A nanobody against a ParB N-terminal domain-containing protein

The site we looked at poses a problem of mixed character. One stretch of the target carries several acidic side chains, which invite positive charge from a binder. Close by are basic side chains that invite the opposite, exposed strand backbone that can hydrogen-bond, and a small greasy patch that wants shape and not charge. A binder has to satisfy all of these at once. The target was a ParB N-terminal domain-containing protein from Coriobacteriia, possibly one domain of a longer chain. Both the complexes and the verdicts on binding came from computation, by scoring modelled interfaces, and nothing was measured.

The target, as modelled: MLISDIIPYDRNARHNERAIPKVAESIREFGLRGTIGLESRENPVIVFGHTRVAACKSLGWTEIPDSKIEFCDDLTPDQIRLARARIPRA

The starting nanobody, numbered straight along the chain: QVQLVETGGGLVQTGGSLRLSCKASGRTLSDYVMGWFRQAPGKERDFVAKIRWDTGRTTYADSVKGRFTISRDNASNMVYLLMNNLKPEDTAVYYCAAADSSRLFFGFQENVDYWGQGTQVTVSS

Modelled complex:
């Protein structure tokens, strides 16, 4: 999936800025670990993994492997809001 | 504890269909996300589909969307994967998986609590 197609959740982007360099170093050394959560294919707004997406972008990546993308179509809009509120630093 | 047992794997020709079954035992599943993963030889285990037990809402991998259908039967504690229009690329060991839904913040794919033993699906050309 192209990183340019991924839509950041604006409030989380402000909270993760300080962690980006350390996460980028980890990705450079060990690769991208775990999945990035997106609301849906049609509305690919980040649910979890904001810092890892930003770190990949800072490393010059243009894509996230499809194996590292997790869609959250099984969550309701309210459950997505709850998930964002409970993972402010991830 | 939850135990998961898959059945329904086998050999099928390209364009064919199979239905996988997963019997879950040991606990009430109302607080679980259930799903299927697959692993082809020499490859990592890949997500296929998931279903939230309480709502029946589903998510599919891009590679199977429109061809595969995940469903559950609450009365029998069964999860199914109906696989239509099978392709050689679908050849893999298929694993049933379960995760506590209270951990949705960490994603299903990273937080599977229970795995089945796997069932082989082979799609011949």
């Amino acid at each position: 999936m192209l990183i340019s197609d991924i839509i950041p959740y604006d409030r989380n982007a402000r909270h993760n800025e300080r962690a980006i360099p350390k996460v980028a170093e980890s990705i450079r050394e060990f690769g991208l670990r775990g999945t990035i959560g997106l609301e849906s294919r049609e509305n690919p707004v980040i649910v979890f993994g904001h810092t890892r997406v930003a770190a990949c972008k800072s490393l010059g990546w243009t894509e996230i492997p499809d194996s590292k993308i997790e869609f959250c179509d099984d969550l309701t809009p309210d459950q997505i809001r709850l998930a964002r509120a409970r993972i402010p630093r991830a | 504890q939850v135990q998961l047992v898959e059945t329904g794997g086998g050999l099928v020709q390209t364009g064919g269909s199979l239905r996988l079954s997963c019997k879950a035992s040991g606990r009430t599943l109302s607080d679980y996300v259930m799903g299927w993963f697959r692993q082809a030889p020499g490859k990592e285990r890949d997500f296929v589909a998931k279903i939230r037990w309480d709502t029946g809402r589903t998510t599919y991998a891009d590679s199977v969307k429109g061809r595969f259908t995940i469903s559950r039967d609450n009365a029998s504690n069964m999860v199914y994967l109906l696989m239509n229009n099978l392709k050689p690329e679908d050849t893999a060991v298929y694993y049933c998986a379960a995760a506590d839904s209270s951990r949705l913040f960490f994603g299903f794919q990273e937080n599977v609590d229970y795995w089945g033993q796997g069932t082989q699906v082979t799609v011949s050309s």

In the starting model, the binder's K50 formed salt bridges with the target's E70 and D74, and its R57 side chain hydrogen-bonded to the backbone of D73 and L75. D62 and K65 of the binder paired with the target's R41 and E42. The third loop, CDR3, placed F105 against A83, R86 and I87. This was the first current lead.

1. Trial 1 combined the mutations T55D and T58N, both in CDR2. T55 had lightly touched the target's D74, and T58 had lightly touched D73 and D74. The T55D, T58N variant, set against the current lead, was predicted to be a weaker binder, so the lead stayed. Neither new side chain could be placed with confidence. A likely reason is that D55 brought negative charge towards an aspartate.

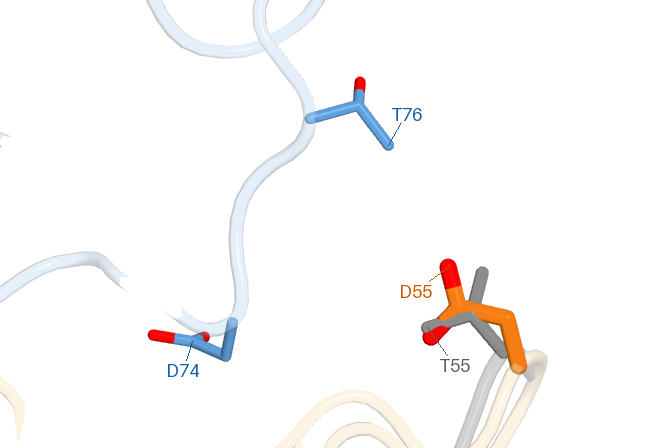
T55D laid onto the earlier design's pose, old side chain gray and new one orange, with the target's D74 and T76 in blue. Here and below, any dashes link polar atoms that lie close in one sampled model; only those that persist from model to model count as bonds in the text.

2. Trial 2 combined K50R and R57P, again in CDR2. K50 had bridged E70 and D74 and hydrogen-bonded to the backbone of F71, while R57 had held the backbone of D73 and L75 and packed against D74 and T76. The binder bearing both mutations was predicted to underperform the current lead, which was kept. The model gave no dependable position for either replacement. K50R preserved the positive charge, so the more probable culprit was R57P, which removed one, though the pair was never separated.

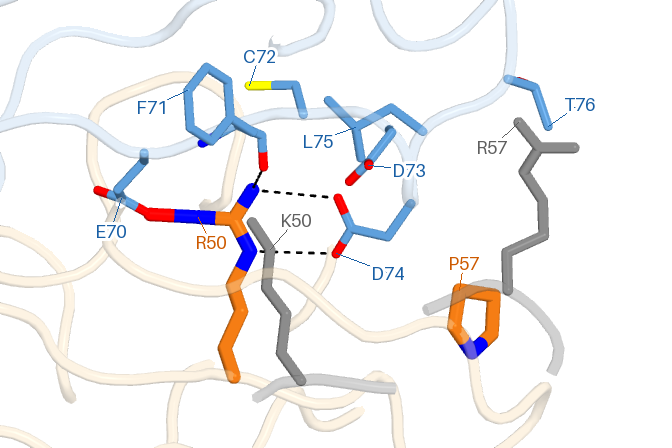
K50R and R57P, with the target's E70, F71, C72, D73, D74, L75 and T76.

3. Trial 3 combined T58N with F108S. T58 had made its light contact with D73 and D74, and F108, in CDR3, had offered a backbone hydrogen bond to E70. Binding change for the pair: a predicted increase, and a large one. This design became the current lead. N58 touched the same two aspartates as before, and S108 only grazed G34. The whole pose moved, however. The binder's E44 now bridged K68, D46 reached S67, and F47 packed against E70, while K50, R57 and T59 each gave up a contact. Swapping a bulky phenylalanine for a small serine may have allowed that shift, but T58N arrived with it and the credit can't be divided.

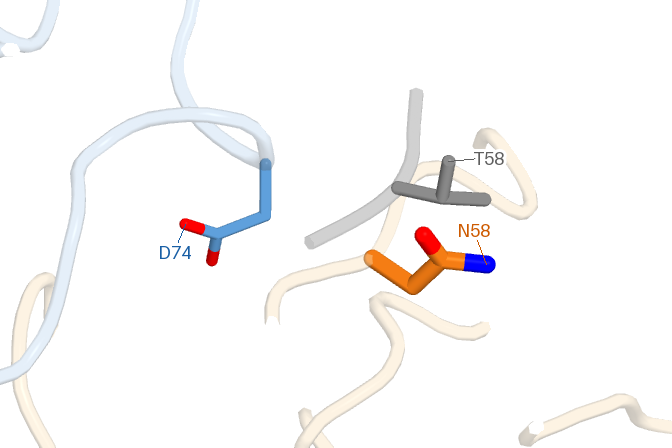
T58N, with the target's D74.

4. Trial 4 combined N58T, which undid one recent change, with L104R in CDR3. N58 had lightly touched D73 and D74; L104 had packed against L75, Q79 and A83. The flag on this pair was a possible affinity loss, predicted to be large, and the lead was unchanged. Neither residue settled into a reliable position. L104R probably did harm by putting a charge where a greasy side chain had sat against L75 and A83.

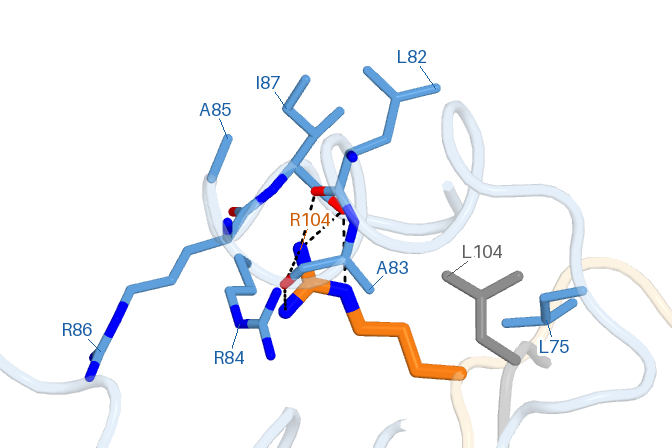
L104R, with the target's L75, L82, A83, R84, A85, R86 and I87.

5. Trial 5 combined D31N in CDR1 with V112I near the end of CDR3. Neither D31 nor V112 had a steady contact with the target. With both mutations in place, the prediction was that affinity would probably increase, by a wide margin, and the design was carried forward as the current lead. N31 and I112 made no steady contact either. Elsewhere, E44 now packed against R33 and its side chain hydrogen-bonded to the backbone of G34, and F47 packed against T35. In exchange, D46 left S67, T59 lost a hydrogen bond to D73, and D62 no longer packed against R41. The contacts don't explain so large a gain; any effect of these two mutations must have been indirect.

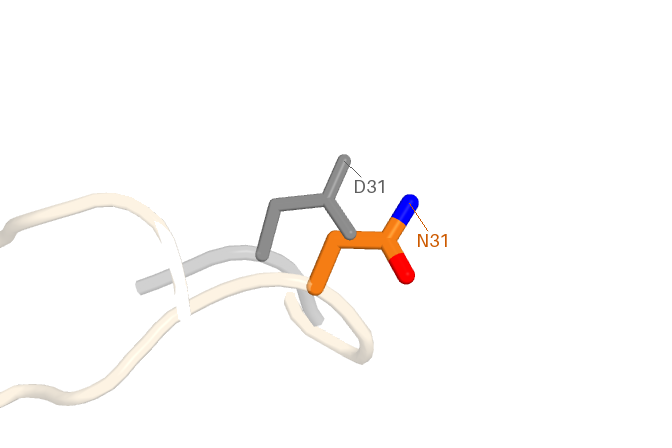
D31N, with no target residue close enough to be drawn.

6. Trial 6 combined S102R and F106V, both in CDR3. S102 had no steady contact, while F106 gave a backbone hydrogen bond to E70. Binding to the target after these mutations was predicted, tentatively, to be much reduced, and the lead held. R102 still found no partner, and V106 only brushed E70. K50, T59 and F105 picked up new contacts, but E44 lost both R33 and G34. Losing the aromatic ring at 106 may have unsettled the loop.

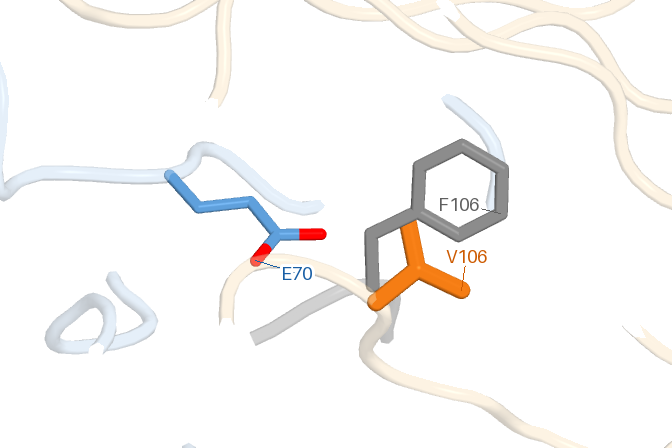
F106V, with the target's E70.

7. Trial 7 combined N58H with F106L. N58 had its light touch on D73 and D74, and F106 its backbone bond to E70. The N58H, F106L variant, set against the current lead, was predicted to be a far weaker binder, and it was dropped. Both residues kept the contacts just described. What went missing lay elsewhere: E44 no longer packed against R33, and the backbone pairings of Y60 with F71 and S63 with D66 disappeared. Leucine is greasy but not aromatic, so the lost ring is again a possible cause, with N58H not excluded.

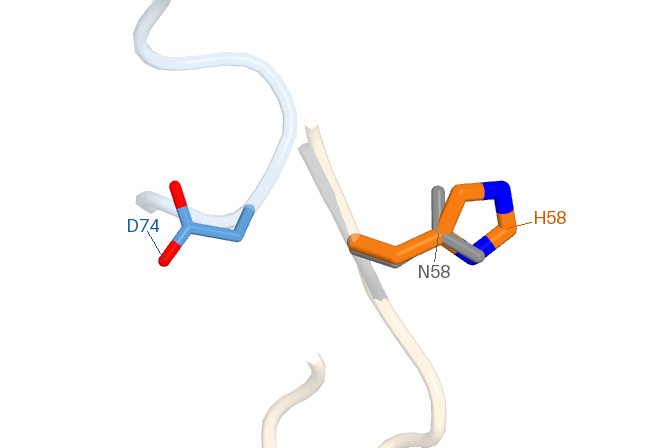
N58H, with the target's D74.

8. Trial 8 combined R52G in CDR2 with S108L in CDR3. R52 had packed against D74 and formed a salt bridge with it; S108 had only grazed G34. The binder bearing both was predicted to underperform the current lead by a large margin, so the lead remained. Neither new residue had a trustworthy placement. Glycine can't replace the charge that answered D74, which is probably part of the loss.

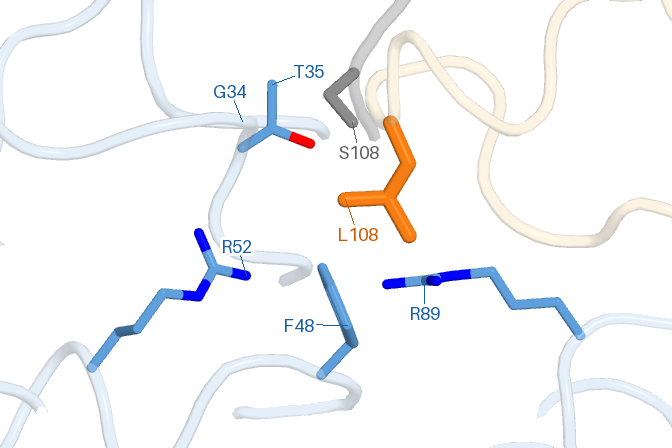
S108L, with the target's G34, T35, F48, R52 and R89.

9. Trial 9 combined R52Y with T59N. R52 again supplied the salt bridge to D74, and T59 packed against F71, D73 and D74 while its side chain hydrogen-bonded to the backbone of F71. Binding change for the pair: a large predicted decrease, with no change of lead. The model couldn't fix either side chain. Tyrosine has size but no positive charge, so D74 probably lost its partner once more.

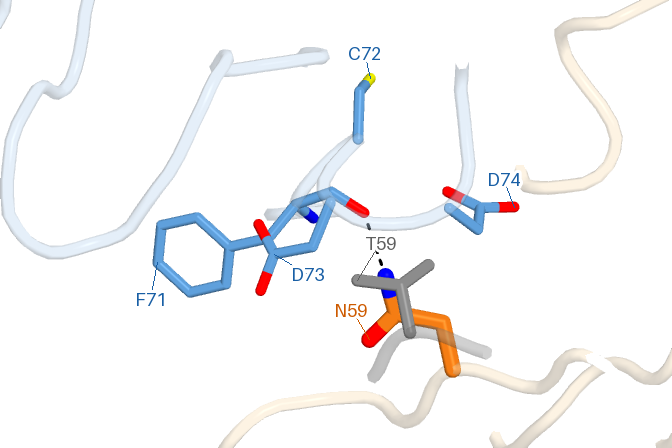
T59N, with the target's F71, C72, D73 and D74.

10. Trial 10 combined G107A and S108P, neighbours in CDR3. G107 had paired backbone to backbone with T35 and also hydrogen-bonded through its backbone to the side chains of T35 and E70. S108 had little more than a brush with G34. The flag here was a possible affinity loss, again predicted to be large, and the lead stood. Neither position was resolved reliably. Proline stiffens a chain, which may have disturbed the backbone bonds next door.

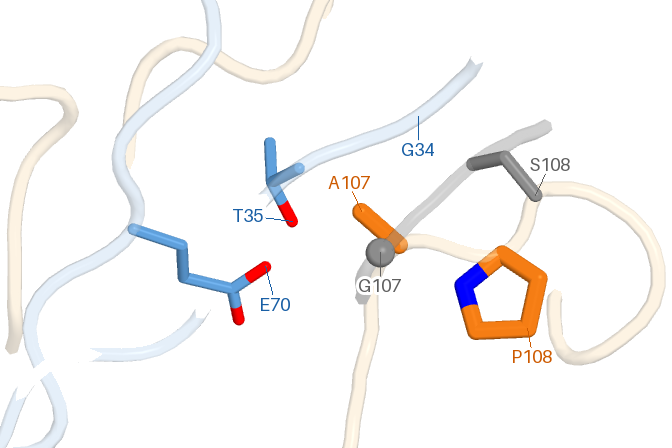
G107A and S108P laid onto the earlier design's pose, with the target's G34, T35 and E70.

11. Trial 11 combined R57P with F105I. R57 had gripped the backbone of D73 and D74 through its side chain and packed against D74; F105 had packed against F48. With these mutations, affinity was predicted to decrease, probably by a lot, and the design was set aside. No firm position emerged for P57 or I105. Proline has neither the charge nor the hydrogen-bonding side chain of arginine, which probably mattered beside two aspartates.

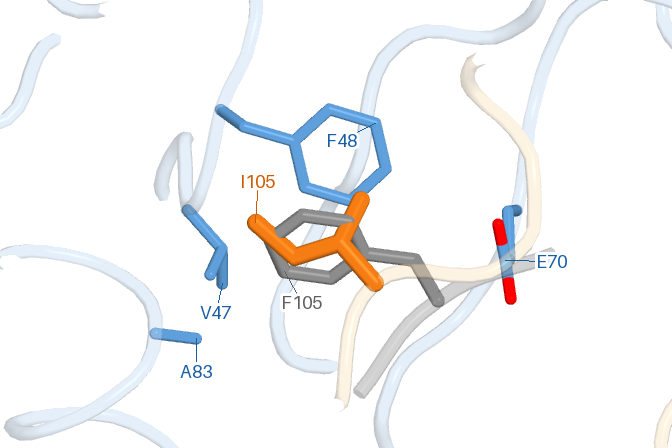
F105I, with the target's V47, F48, E70 and A83.

12. Trial 12 combined R57S with R103N. R57 had the same hold on D73 and D74, and R103 had no steady contact. Binding to the target after the change was predicted, tentatively, to be much reduced, and the lead stayed in place. S57 still packed against D74 but lost the backbone bonds, and N103 touched nothing steadily. E44 gained a salt bridge with R33, yet L104 left L75 and F106 lost its bond to E70. Serine is short and uncharged, a poor stand-in for arginine here.

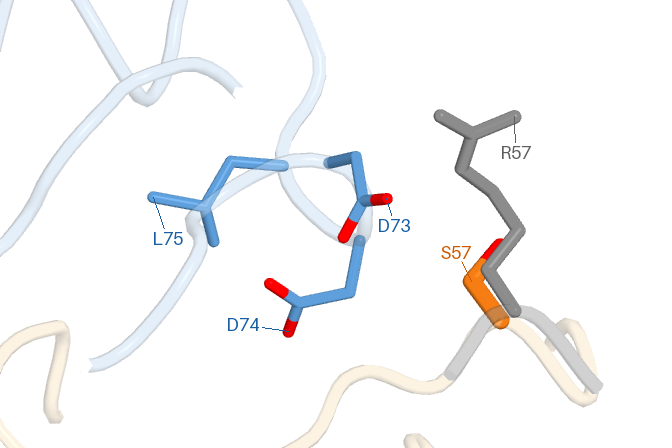
R57S, with the target's D73, D74 and L75.

13. Trial 13 combined S102T with R103L. Neither S102 nor R103 had a steady contact. The S102T, R103L variant, set against the current lead, was predicted to be a weaker binder, though not drastically so, and the lead was kept. T102 now grazed R89 and L103 packed against it, while F105 gained G37, V47 and E70. Y60 lost its backbone pairing with F71. Leucine offers nothing to an arginine's charge, so the added contact was probably worth little.

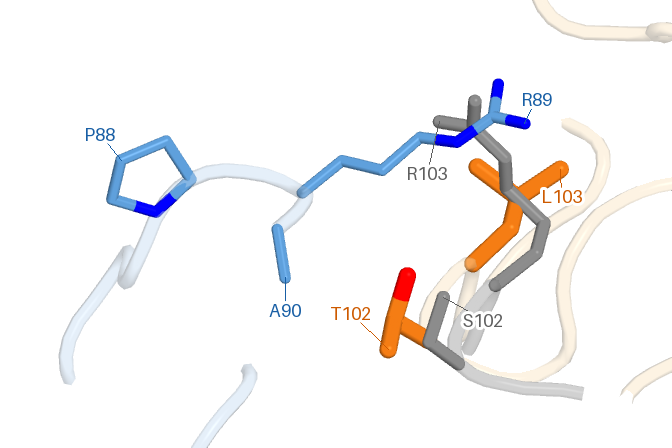
R103L and S102T, with the target's P88, R89 and A90.

14. Trial 14 combined R52D with L104V. R52 had its salt bridge to D74, and L104 its packing against L75, Q79 and A83. The binder bearing both was predicted to fall far short of the current lead, which didn't change. Neither substitute could be located with confidence. R52D probably set one negative charge against another where there had been an attraction.

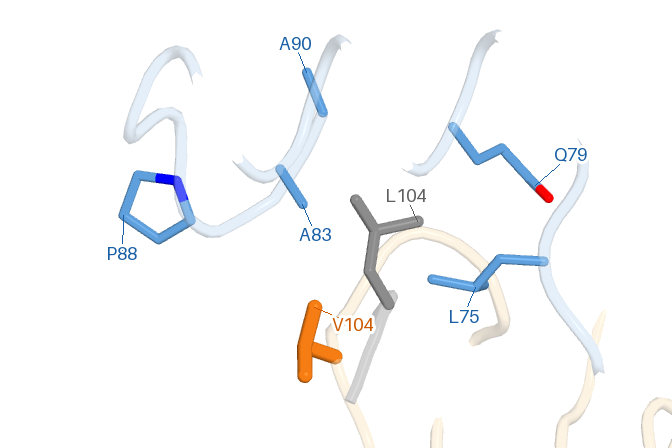
L104V laid onto the earlier design's pose, with the target's L75, Q79, A83, P88 and A90.

15. Trial 15 combined R57K with F106N. R57 had held the backbone of D73 and D74, and F106 had given its backbone bond to E70. Binding change for the pair: a predicted decrease, and a large one, so the lead persisted. Both new side chains were left without a reliable position. Since lysine keeps the positive charge, charge alone doesn't account for the loss; replacing an aromatic ring with a polar side chain at 106 may have contributed.

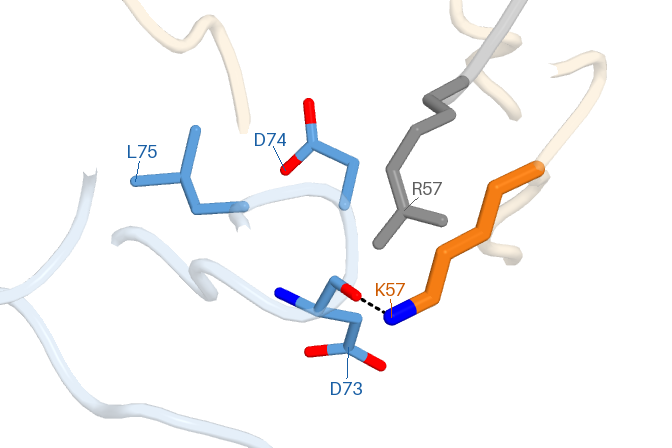
R57K, with the target's D73, D74 and L75.

16. Trial 16 combined L104N with F105G. L104 had packed against L75, Q79 and A83, and F105 against F48. The flag was a possible affinity loss, predicted to be large, and the lead was retained. The model was unsure of both positions. Two greasy side chains had gone, one replaced by a polar group and the other by none, so lost packing is the likely reason.

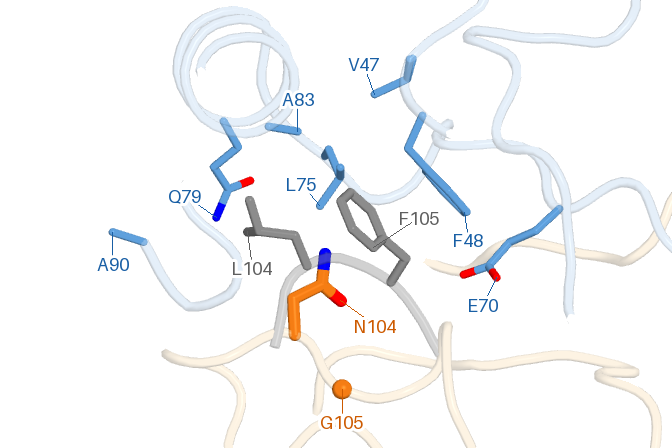
L104N and F105G laid onto the earlier design's pose, with the target's V47, F48, E70, L75, Q79, A83 and A90.

17. Trial 17 combined F105V with F106K. F105 had packed against F48, and F106 had made its backbone bond to E70. With both mutations, affinity was predicted to decrease, probably by a large amount, and the design was not adopted. Neither residue had a clear placement. The pair removed two adjacent aromatic rings, and that is the simplest explanation.

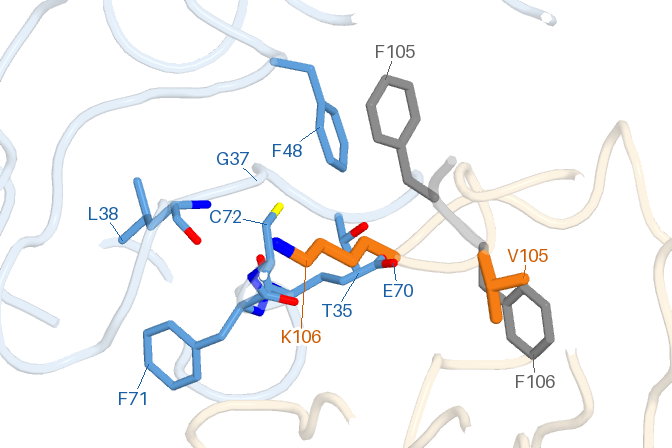
F105V and F106K laid onto the earlier design's pose, with the target's T35, G37, L38, F48, E70, F71 and C72.

The best design overall was therefore the one from trial 5, carrying D31N, T58N, F108S and V112I. It was predicted to bind far better than the starting nanobody: QVQLVETGGGLVQTGGSLRLSCKASGRTLSNYVMGWFRQAPGKERDFVAKIRWDTGRNTYADSVKGRFTISRDNASNMVYLLMNNLKPEDTAVYYCAAADSSRLFFGSQENIDYWGQGTQVTVSS

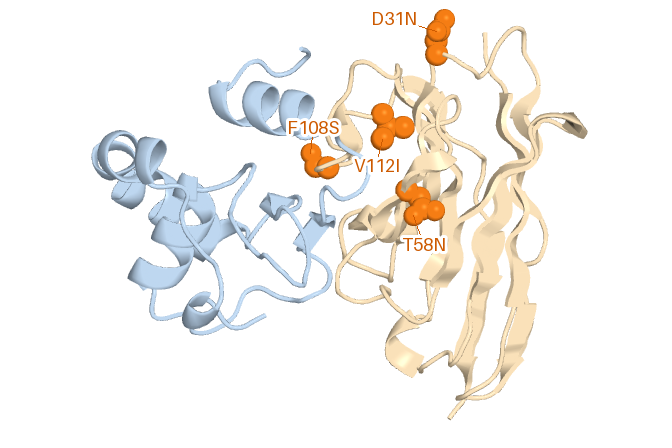
The whole final complex, target pale blue and binder pale orange, with the side chains that differ from the start as orange spheres.

So what did this target seem to want? The predictions favor positive charge from CDR2 facing E70, D73 and D74: K50 and R52 in salt bridges, and R57 holding the backbone. Glycine, tyrosine and aspartate all fared badly at 52, as did proline, serine and even lysine at 57. T59 is best left alone, on the evidence of one paired trial. In CDR3, the predictions favor leucine at 104, against L75 and A83, and phenylalanine at 105 and 106; every replacement tried there lost. They also favor glycine at 107 and a small serine at 108, where leucine and proline came out worse. Along the framework, E44 suits the basic residues R33 and K68, and D62 suits R41. The things to avoid are acid near D73 and D74, charge or polarity at 104, and proline in the contacting loops. One caution applies throughout: the mutations were always tried in pairs, so each of these lessons is a lean and not a proof, and the large gain with D31N and V112I remains unexplained.